# Designing a minibinder against PTS sugar transporter subunit IIA

The surface this binder covers has two main parts: a strand of the target, and a neighbouring helical face where nonpolar side chains lie among arginines. The target is PTS sugar transporter subunit IIA from a Verrucomicrobiota bacterium, possibly just one domain of it.

Target sequence: MMRFRAALESAQIVLDLEAVTLTEAIRKLAETLRSDSRVGAWPELAAAWQAKGNGRLVPVRTGVAFIHARTKAVSDLVMAFGRLHTPVPDHEGLIRFLILIGIPATIDADYARLIGALMRALRDQRLCAAFHDAERPEDVLAILERAETAVGS

Starting design, a 64-residue minibinder: NDDNVIVLTLYDADNGTPDEVYVFFDDDDGDPADDHITLDFLFADGTVLTFDDRTGILTQSRLQ

The two are predicted to dock like this:
């Protein structure tokens, strides 16, 4: 039940991310993972999130850019969460939240379960409102853990 | 109609392909208490991985 805590810690949660473009937002949020022990080749990971063709953003309900990549630059699942101080434009609207995920080449059930729980949380209007109101990184972790409880029941 | 499906890009950085993930929610009947999720991972080589969150099983198949 604790898959988000295995992938996401307070150091990878930025609640006042300042950027004027999505490209800049991705670059700044990716810095939280530069020295993470799960990242073997940070420049390759960062480039994967910026790659042409990985620009299919899915603003699920509340202006969320969800960007994930499969790469051998990581040895385990890594994640970062950013709330933008000022929403940035994208093709289909304004982006307030940015989520980055990197995974190793093999898709497993733990990753699939994490994606399912995250998508359920992003569809829940009450949980999305809680992301807007979060004051500390621990608030974000608690919201995500609540989404995981629905999967575990 | 499309409220029950989310389409994500899962970029394959080693091969340079924008693979897709379809997330299906089983709440067509308006009961969110039964949130059941199926994911389909569609790869450029025709491989499909399917995950069912009720069983926790990830299975492999291929596109026709």
């Amino acid at each position: 039940m604790m898959r988000f805590r295995a992938a996401l810690e307070s150091a990878q949660i930025v609640l006042d991310l300042e950027a004027v473009t999505l490209t800049e937002a991705i670059r700044k949020l990716a810095e939280t993972l530069r020295s993470d022990s799960r990242v073997g080749a940070w420049p390759e990971l960062a480039a994967a999130w910026q790659a042409k063709g990985n620009g299919r953003l899915v603003p699920v309900r509340t202006g969320v850019a969800f960007i994930h990549a499969r790469t051998k630059a990581v040895s385990d699942l890594v994640m970062a969460f950013g709330r933008l101080h000022t929403p940035v434009p994208d093709h289909e609207g304004l982006i307030r939240f940015l989520i980055l995920i990197g995974i190793p080449a093999t898709i497993d059930a733990d990753y699939a379960r994490l994606i399912g729980a995250l998508m359920r949380a992003l569809r829940d209007q009450r949980l999305c409102a809680a992301f807007h109101d979060a004051e500390r990184p621990e608030d974000v972790l608690a919201i995500l853990e609540r989404a995981e409880t629905a999967v575990g029941s | 109609n499309d409220d029950n499906v989310i389409v994500l890009t899962l970029y394959d950085a080693d091969n340079g392909t924008p693979d897709e993930v379809y997330v299906f929610f089983d709440d067509d009947d308006g009961d969110p208490a039964d949130d059941h999720i199926t994911l389909d991972f569609l790869f450029a080589d025709g491989t499909v991985l399917t995950f069912d969150d009720r069983t926790g099983i990830l299975t492999q198949s291929r596109l026709q």

The binder's first strand pairs with the backbone of target H68 and R70, while its other strands lay hydrophobic side chains across the target from I107 to R123. Every structure and outcome here is computed, not measured. Each trial changes binder residues in the running best, initially the starting design.

## Trial 1

What is A33D predicted to do to target engagement? Probably weaken it. This binder loop position makes no steady contact as either alanine or aspartate, so the contacts leave the decline unexplained. The starting design stays.

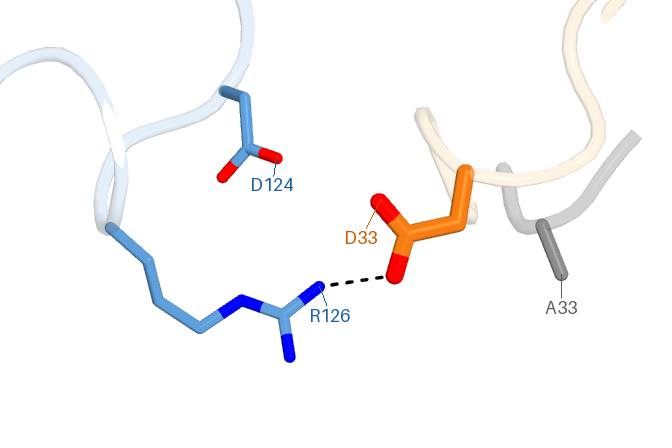
A33D near target D124 and R126, with the old binder laid onto the new pose (old side chain gray, new orange, target blue). Dashes in these pictures mark polar contacts in a single prediction; the text counts only contacts that most of the models share.

## Trial 2

Which is predicted to bind more tightly, the N4A, L39I, F51I variant or the running best? The running best, by far. Binder loop residue N4 only grazes target R123, but L39 in strand 3 rests on target I115, and F51 in strand 4 covers target A109, A112 and R113. The variant has no reliable placement. Isoleucine may fit these sites poorly, though no single change can be blamed.

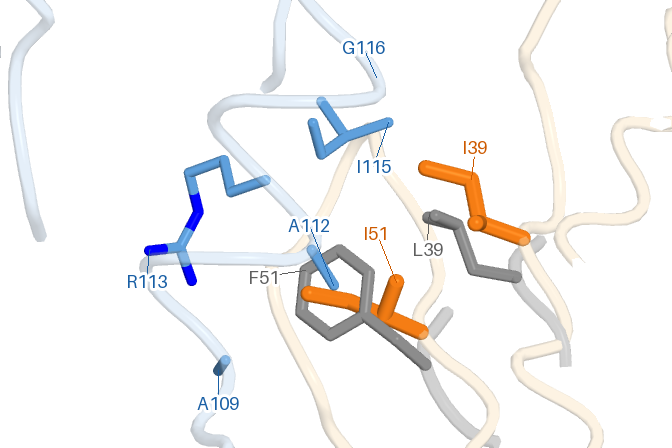
F51I and L39I with target A109, A112, R113, I115 and G116.

## Trial 3

Up, down or flat: where does D53M send predicted binding? Up. The binder's loop aspartate forms a salt bridge with target R120; methionine gives that up to lie against target R113, G116 and V151. Glycine leaves room on a helix surface, and a long, flexible, nonpolar side chain plausibly gains more by filling it than the charge pair provides. D53M is carried forward.

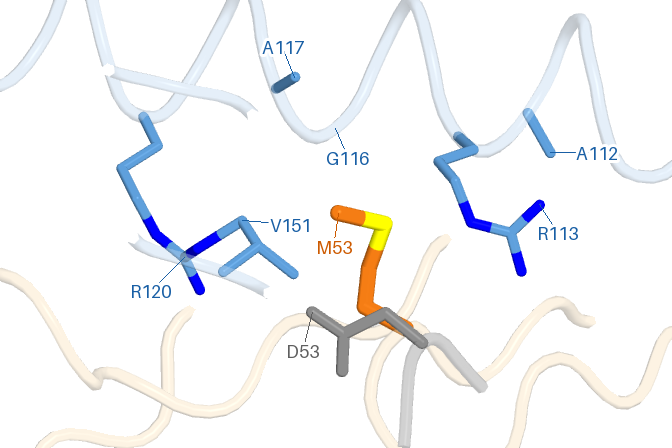
D53M with target R113, G116, R120 and V151.

## Trial 4

Is predicted binding lost with I6V, Y11F and D35A? Yes, it declines sharply, and the binder shifts. In strand 1, position 6 leaves target M119, while position 11 loses its packing around target A48 and A51 and its backbone pairing with target H68 and R70. Loop position 35, previously bonded to target R120 and R123, now just brushes R123. The shift makes individual causes hard to separate.

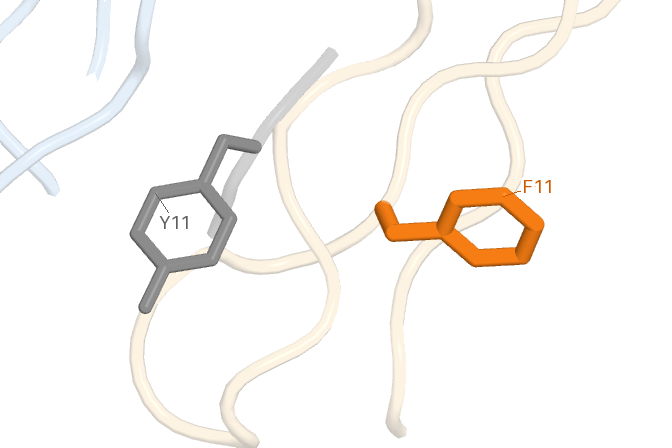
Y11F, with the old binder laid onto the new pose and no target residue close enough to draw.

## Trial 5

Predict the consequence of F43L for target engagement. Probably much weaker engagement. Binder F43, in strand 3, sits against target R70 and I107, and with leucine no convincing complex emerges. In this design, the larger ring may be needed to cover both the arginine's hydrocarbon stem and the isoleucine.

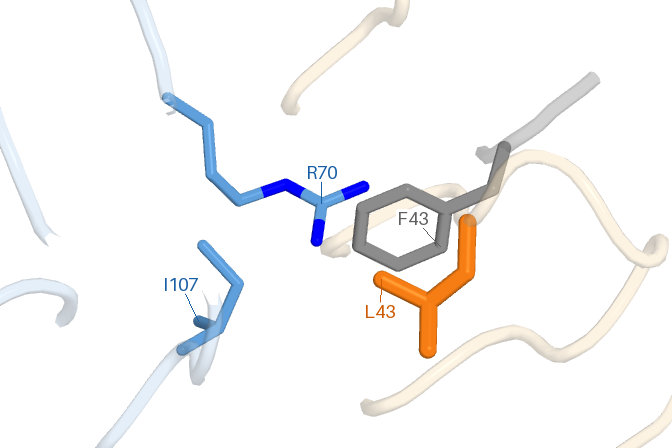
F43L with target R70 and I107, the variant laid onto the earlier design's pose.

## Trial 6

Compare D35A with the running best: which should bind more tightly? The running best is predicted to, by a wide margin. Binder loop residue D35 makes a salt bridge with target R123 and a backbone hydrogen bond to target R120. The variant finds no dependable pose, perhaps because alanine offers these arginines neither charge nor much packing surface, and nothing else compensates.

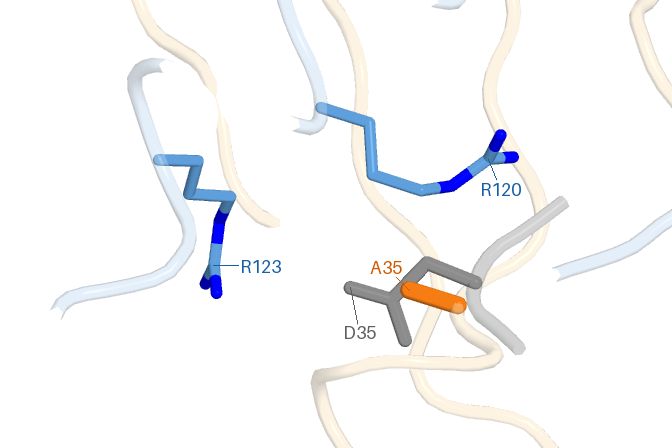
D35A with target R120 and R123.

## Trial 7

Do Y11S, A33D and F41R move predicted binding up, down or not at all? Far down, with no credible pose. Serine removes the binder ring lying on target A48 and A51. Arginine puts a charge in strand 3, where binder F41 meets nonpolar target I107, Y111 and A112. Either could be costly, while binder A33 has only glancing contact with target R120 and A150 to lose.

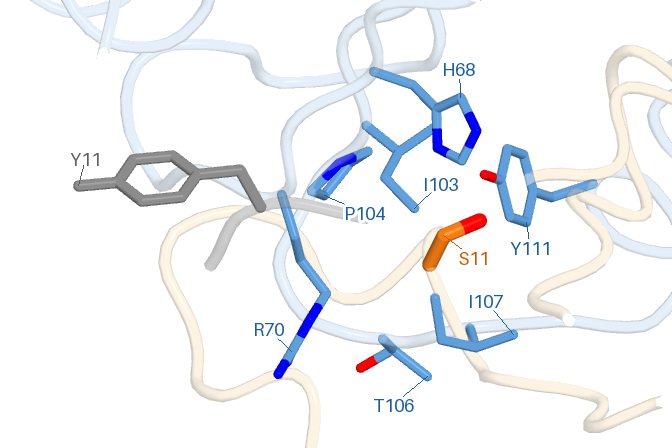
Y11S with target H68, R70, I107 and Y111, the variant laid onto the earlier design's pose.

## Trial 8

Is binding expected to be lost with L8K, T9G and I37L? Yes, heavily, and the binder's placement becomes uncertain. Lysine brings charge to where binder L8 meets hydrophobic target F66 and M119. Glycine may loosen strand 1 where binder T9 hydrogen-bonds to target H68. Leucine reshapes the strand 3 contact with target G116 and R120. The three effects cannot be separated.

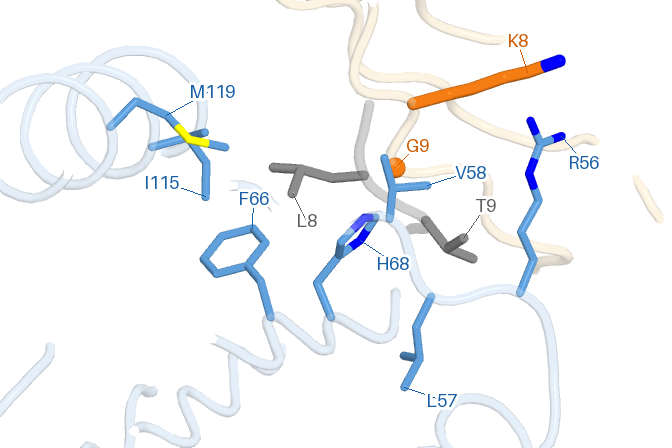
L8K and T9G with target V58, F66, H68 and M119.

## Trial 9

What does D12A do to predicted engagement? It weakens it greatly. Binder D12, in strand 1, forms a salt bridge with target R70, which alanine hardly reaches. Neighbouring contacts also go: binder L10 leaves target Y111, and binder Y11 leaves target A51 and G53. The charge pair seems to help seat this stretch of strand.

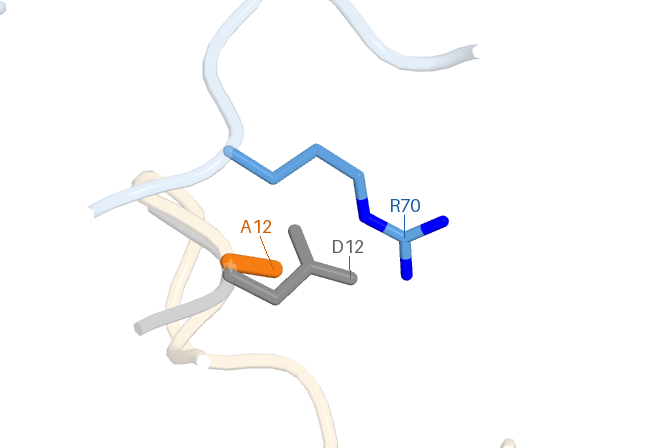
D12A with target R70.

## Trial 10

Between D12M and the running best, which is the tighter predicted binder? The running best, by a long way. Methionine is long enough to lie along an arginine but cannot keep the salt bridge to target R70, and no trustworthy pose results. With both a small and a large neutral replacement faring badly, charge is the likely requirement.

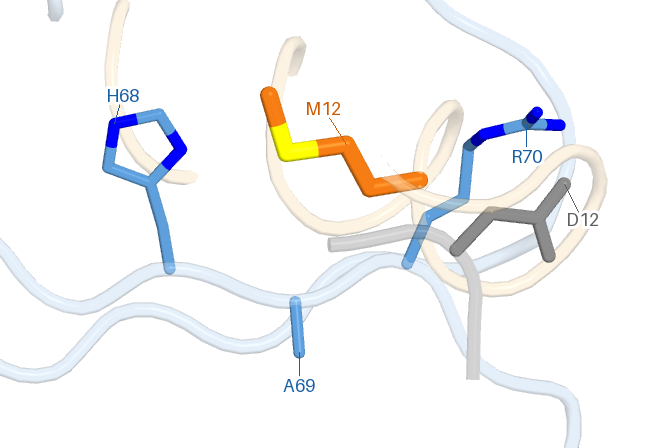
D12M with target H68, A69 and R70, the variant laid onto the earlier design's pose.

## Trial 11

Up, down or flat for predicted binding with Y11F, A13G and D14Y? Steeply down, with no settled pose. Binder Y11 and A13 pair with the target backbone at H68 and R70, and binder loop residue D14 touches target T71 and hydrogen-bonds to the backbone of K72. Losing a hydroxyl, loosening the loop and swapping an acid for a bulky ring could each disturb this region.

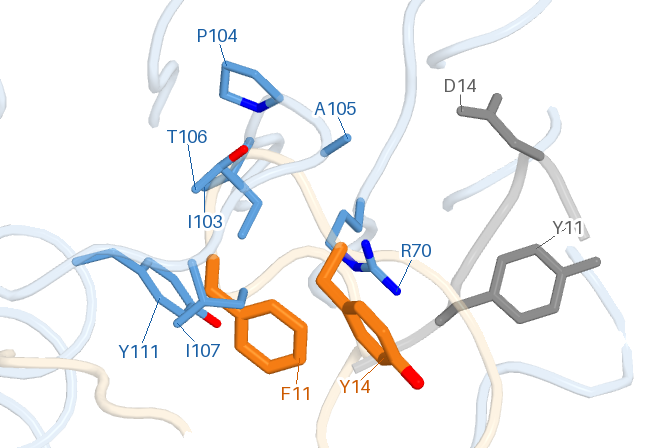
Y11F and D14Y with target R70, I103, I107 and Y111, the variant laid onto the earlier design's pose.

## Trial 12

Do V7P, D14E and D40I cost predicted binding? Yes, a great deal. Binder E14 gains a salt bridge with target K72 but loses aspartate's hydrogen bond to that backbone and its contact with target T71. Position 40, in strand 3, has no steady contact either way. Binder P7 skims target V58 and, lacking a backbone NH, may distort strand 1: binder I6 leaves target M119, and binder L10 leaves target I103 and Y111.

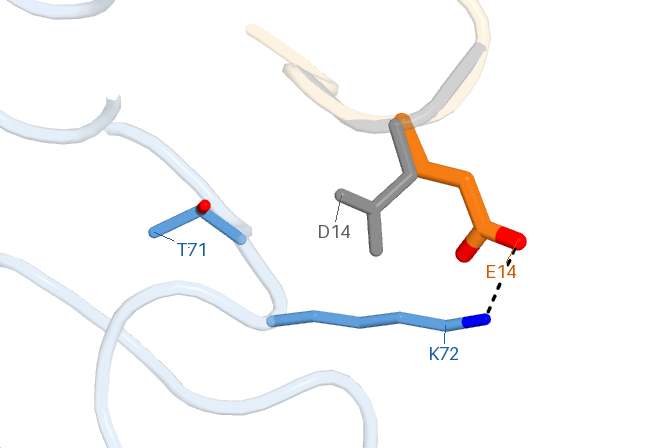
D14E with target T71 and K72.

## Trial 13

Predict how L8K, Y11R and A33F affect engagement. It is probably far weaker, and the complex cannot be placed reliably. Positive charges replace binder L8, on target F66 and M119, and binder Y11, on target A48 and A51. Both look ill suited to such nonpolar neighbours, although the new ring at binder loop position 33 may also contribute.

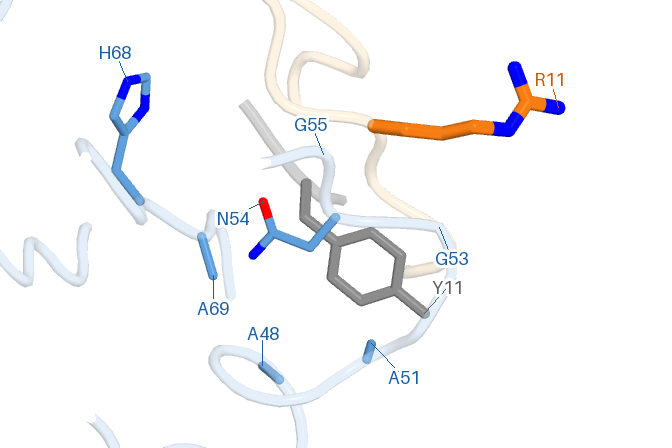
Y11R with target A48, A51, N54 and H68, the variant laid onto the earlier design's pose.

## Trial 14

Which is modelled as binding more tightly, the Y11R, A33Y, F51V variant or the running best? The running best, by a large margin; the variant yields no clear pose. Binder L8 is intact this time, but the ring at position 11 is again gone, loop position 33 grows bulky, and valine probably covers less of target A109, A112 and R113 than binder F51 does. Blame remains unassigned.

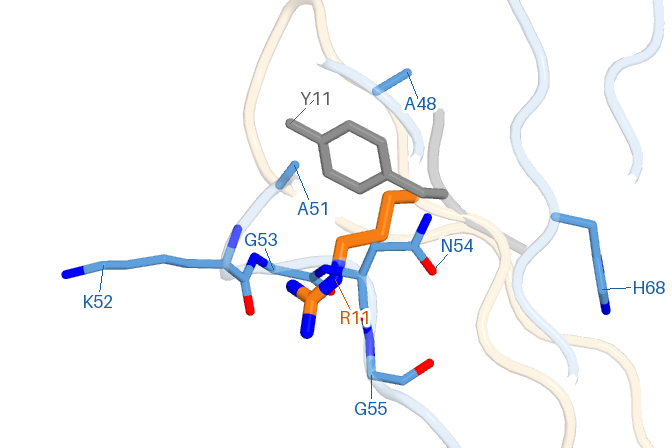
Y11R with target A48, A51, K52 and H68, the variant laid onto the earlier design's pose.

## Trial 15

Is predicted binding up, down or flat with P18D, A33D and D35V? Up. Binder D33 forms salt bridges with target R120 and R126, while binder V35 trades aspartate's polar bonds for packing against target R120. Position 18, in strand 2, loses a faint contact with target G53.

Unlike D35A, this combination leaves an acid in the loop, and unlike in trial 1, D33 finds partners. Relocating the charge may be what helps, but no change is isolated here. All three are carried forward.

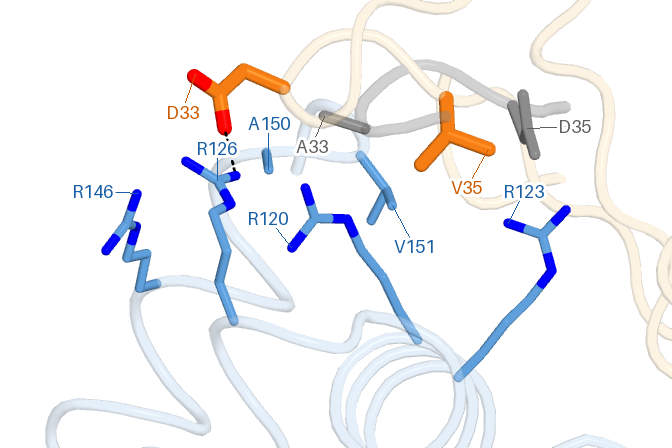
A33D and D35V with target R120, R123 and R126.

## Trial 16

Is predicted binding lost with F51Y? No, it is preserved. The binder's tyrosine keeps the ring against target A109, A112 and R113 and adds a hydrogen bond to R113. That bond brings no clear gain, perhaps because it merely replaces bonds to water. The running best keeps F51.

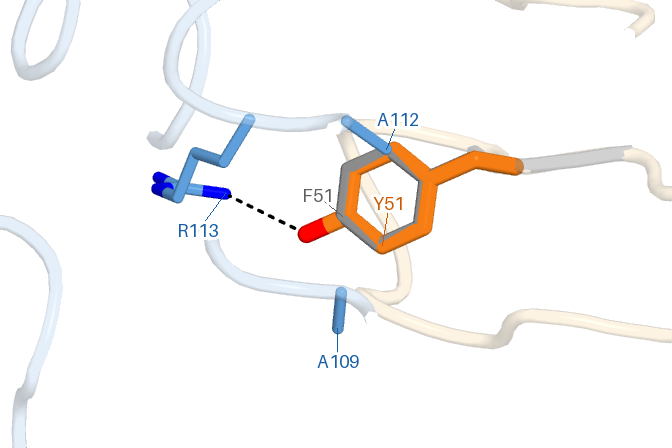
F51Y with target A109, A112 and R113.

## Trial 17

What consequence is predicted for D27N? Probably no real change in engagement. This binder loop residue loses its salt bridge with target R123, and binder I37 and M53 slip off target V151. The charge pair appears dispensable, possibly because the loops remain acidic without it. With nothing gained, D27 stays.

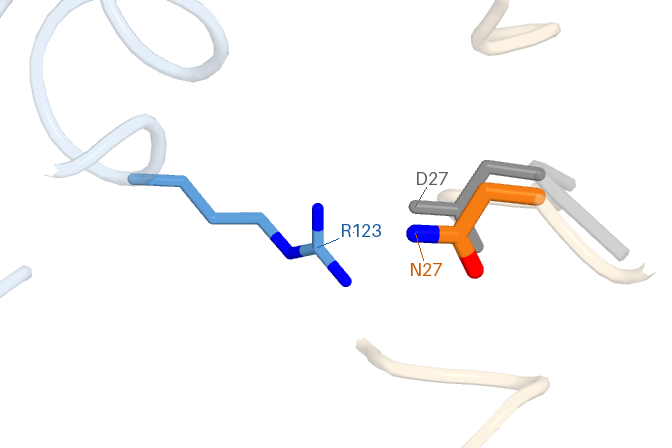
D27N with target R123.

## Trial 18

Set the T9P, V35E, M53D variant against the running best: which has the tighter predicted binding? The running best. Binder P9 retains the backbone hydrogen bond to target H68, and binder E35 gains salt bridges with target R120 and R123. Binder D53, however, makes no steady contact, forfeiting methionine's packing on target R113, G116 and V151. That loss is a plausible cause given trial 3, though the other changes may share it.

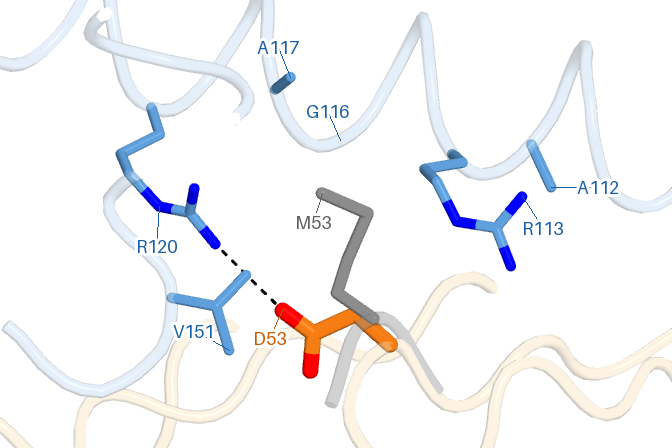
M53D with target R113, G116, R120 and V151.

## Trial 19

Up, down or flat: how does F43L affect predicted binding in the present design? Up. The binder's leucine only lightly touches target R70 and I107, where phenylalanine packs against them. Meanwhile binder L10 gains contact with target I107 and Y111, and binder D12 packs against target R70, so the smaller side chain may let strand 1 settle closer.

The same change fares far worse in trial 5, before the changes at binder positions 18, 33 and 35. Its effect evidently depends on that background, in a way the contacts do not explain. F43L is kept.

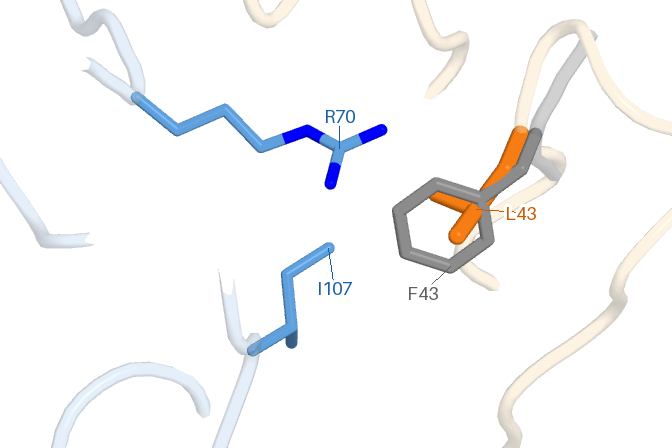
F43L with target R70 and I107.

## The resulting design

The best design overall carries P18D, A33D, D35V, F43L and D53M. Its interface is modelled with confidence, and its predicted binding is far better than the starting design's.

Final sequence: NDDNVIVLTLYDADNGTDDEVYVFFDDDDGDPDDVHITLDFLLADGTVLTFDMRTGILTQSRLQ

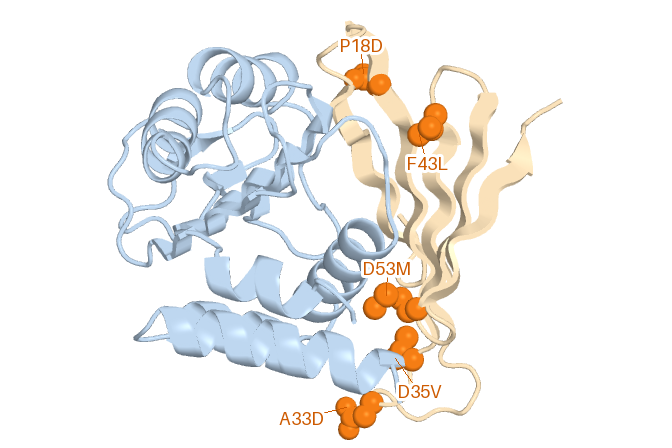
The whole final complex, target pale blue and binder pale orange, with side chains that differ from the start as orange spheres.

## What this target wants

The predictions favor a binder strand paired with target H68 and R70, with aspartate at binder position 12 to meet R70. Around it, they favor keeping L8 on target F66 and M119, L10 on target I107 and Y111, and Y11 on target A48 and A51. Binder positions 8 and 11 change only in combinations, and 10 never does, so their requirements are less certain.

On the helical face, the predictions favor hydrophobic cover: binder L39 and F41, phenylalanine or tyrosine at 51, and methionine at 53 over target G116. Leucine at 43 is favored only in the later background. Beside target R120, they favor an acidic loop, with D33 accompanied by V35.

They argue against neutralizing binder D12, reducing D35 to alanine alone and, more tentatively, placing charges on the nonpolar patches or glycine and proline in the paired strand. An added salt bridge or hydrogen bond does not by itself guarantee better predicted binding.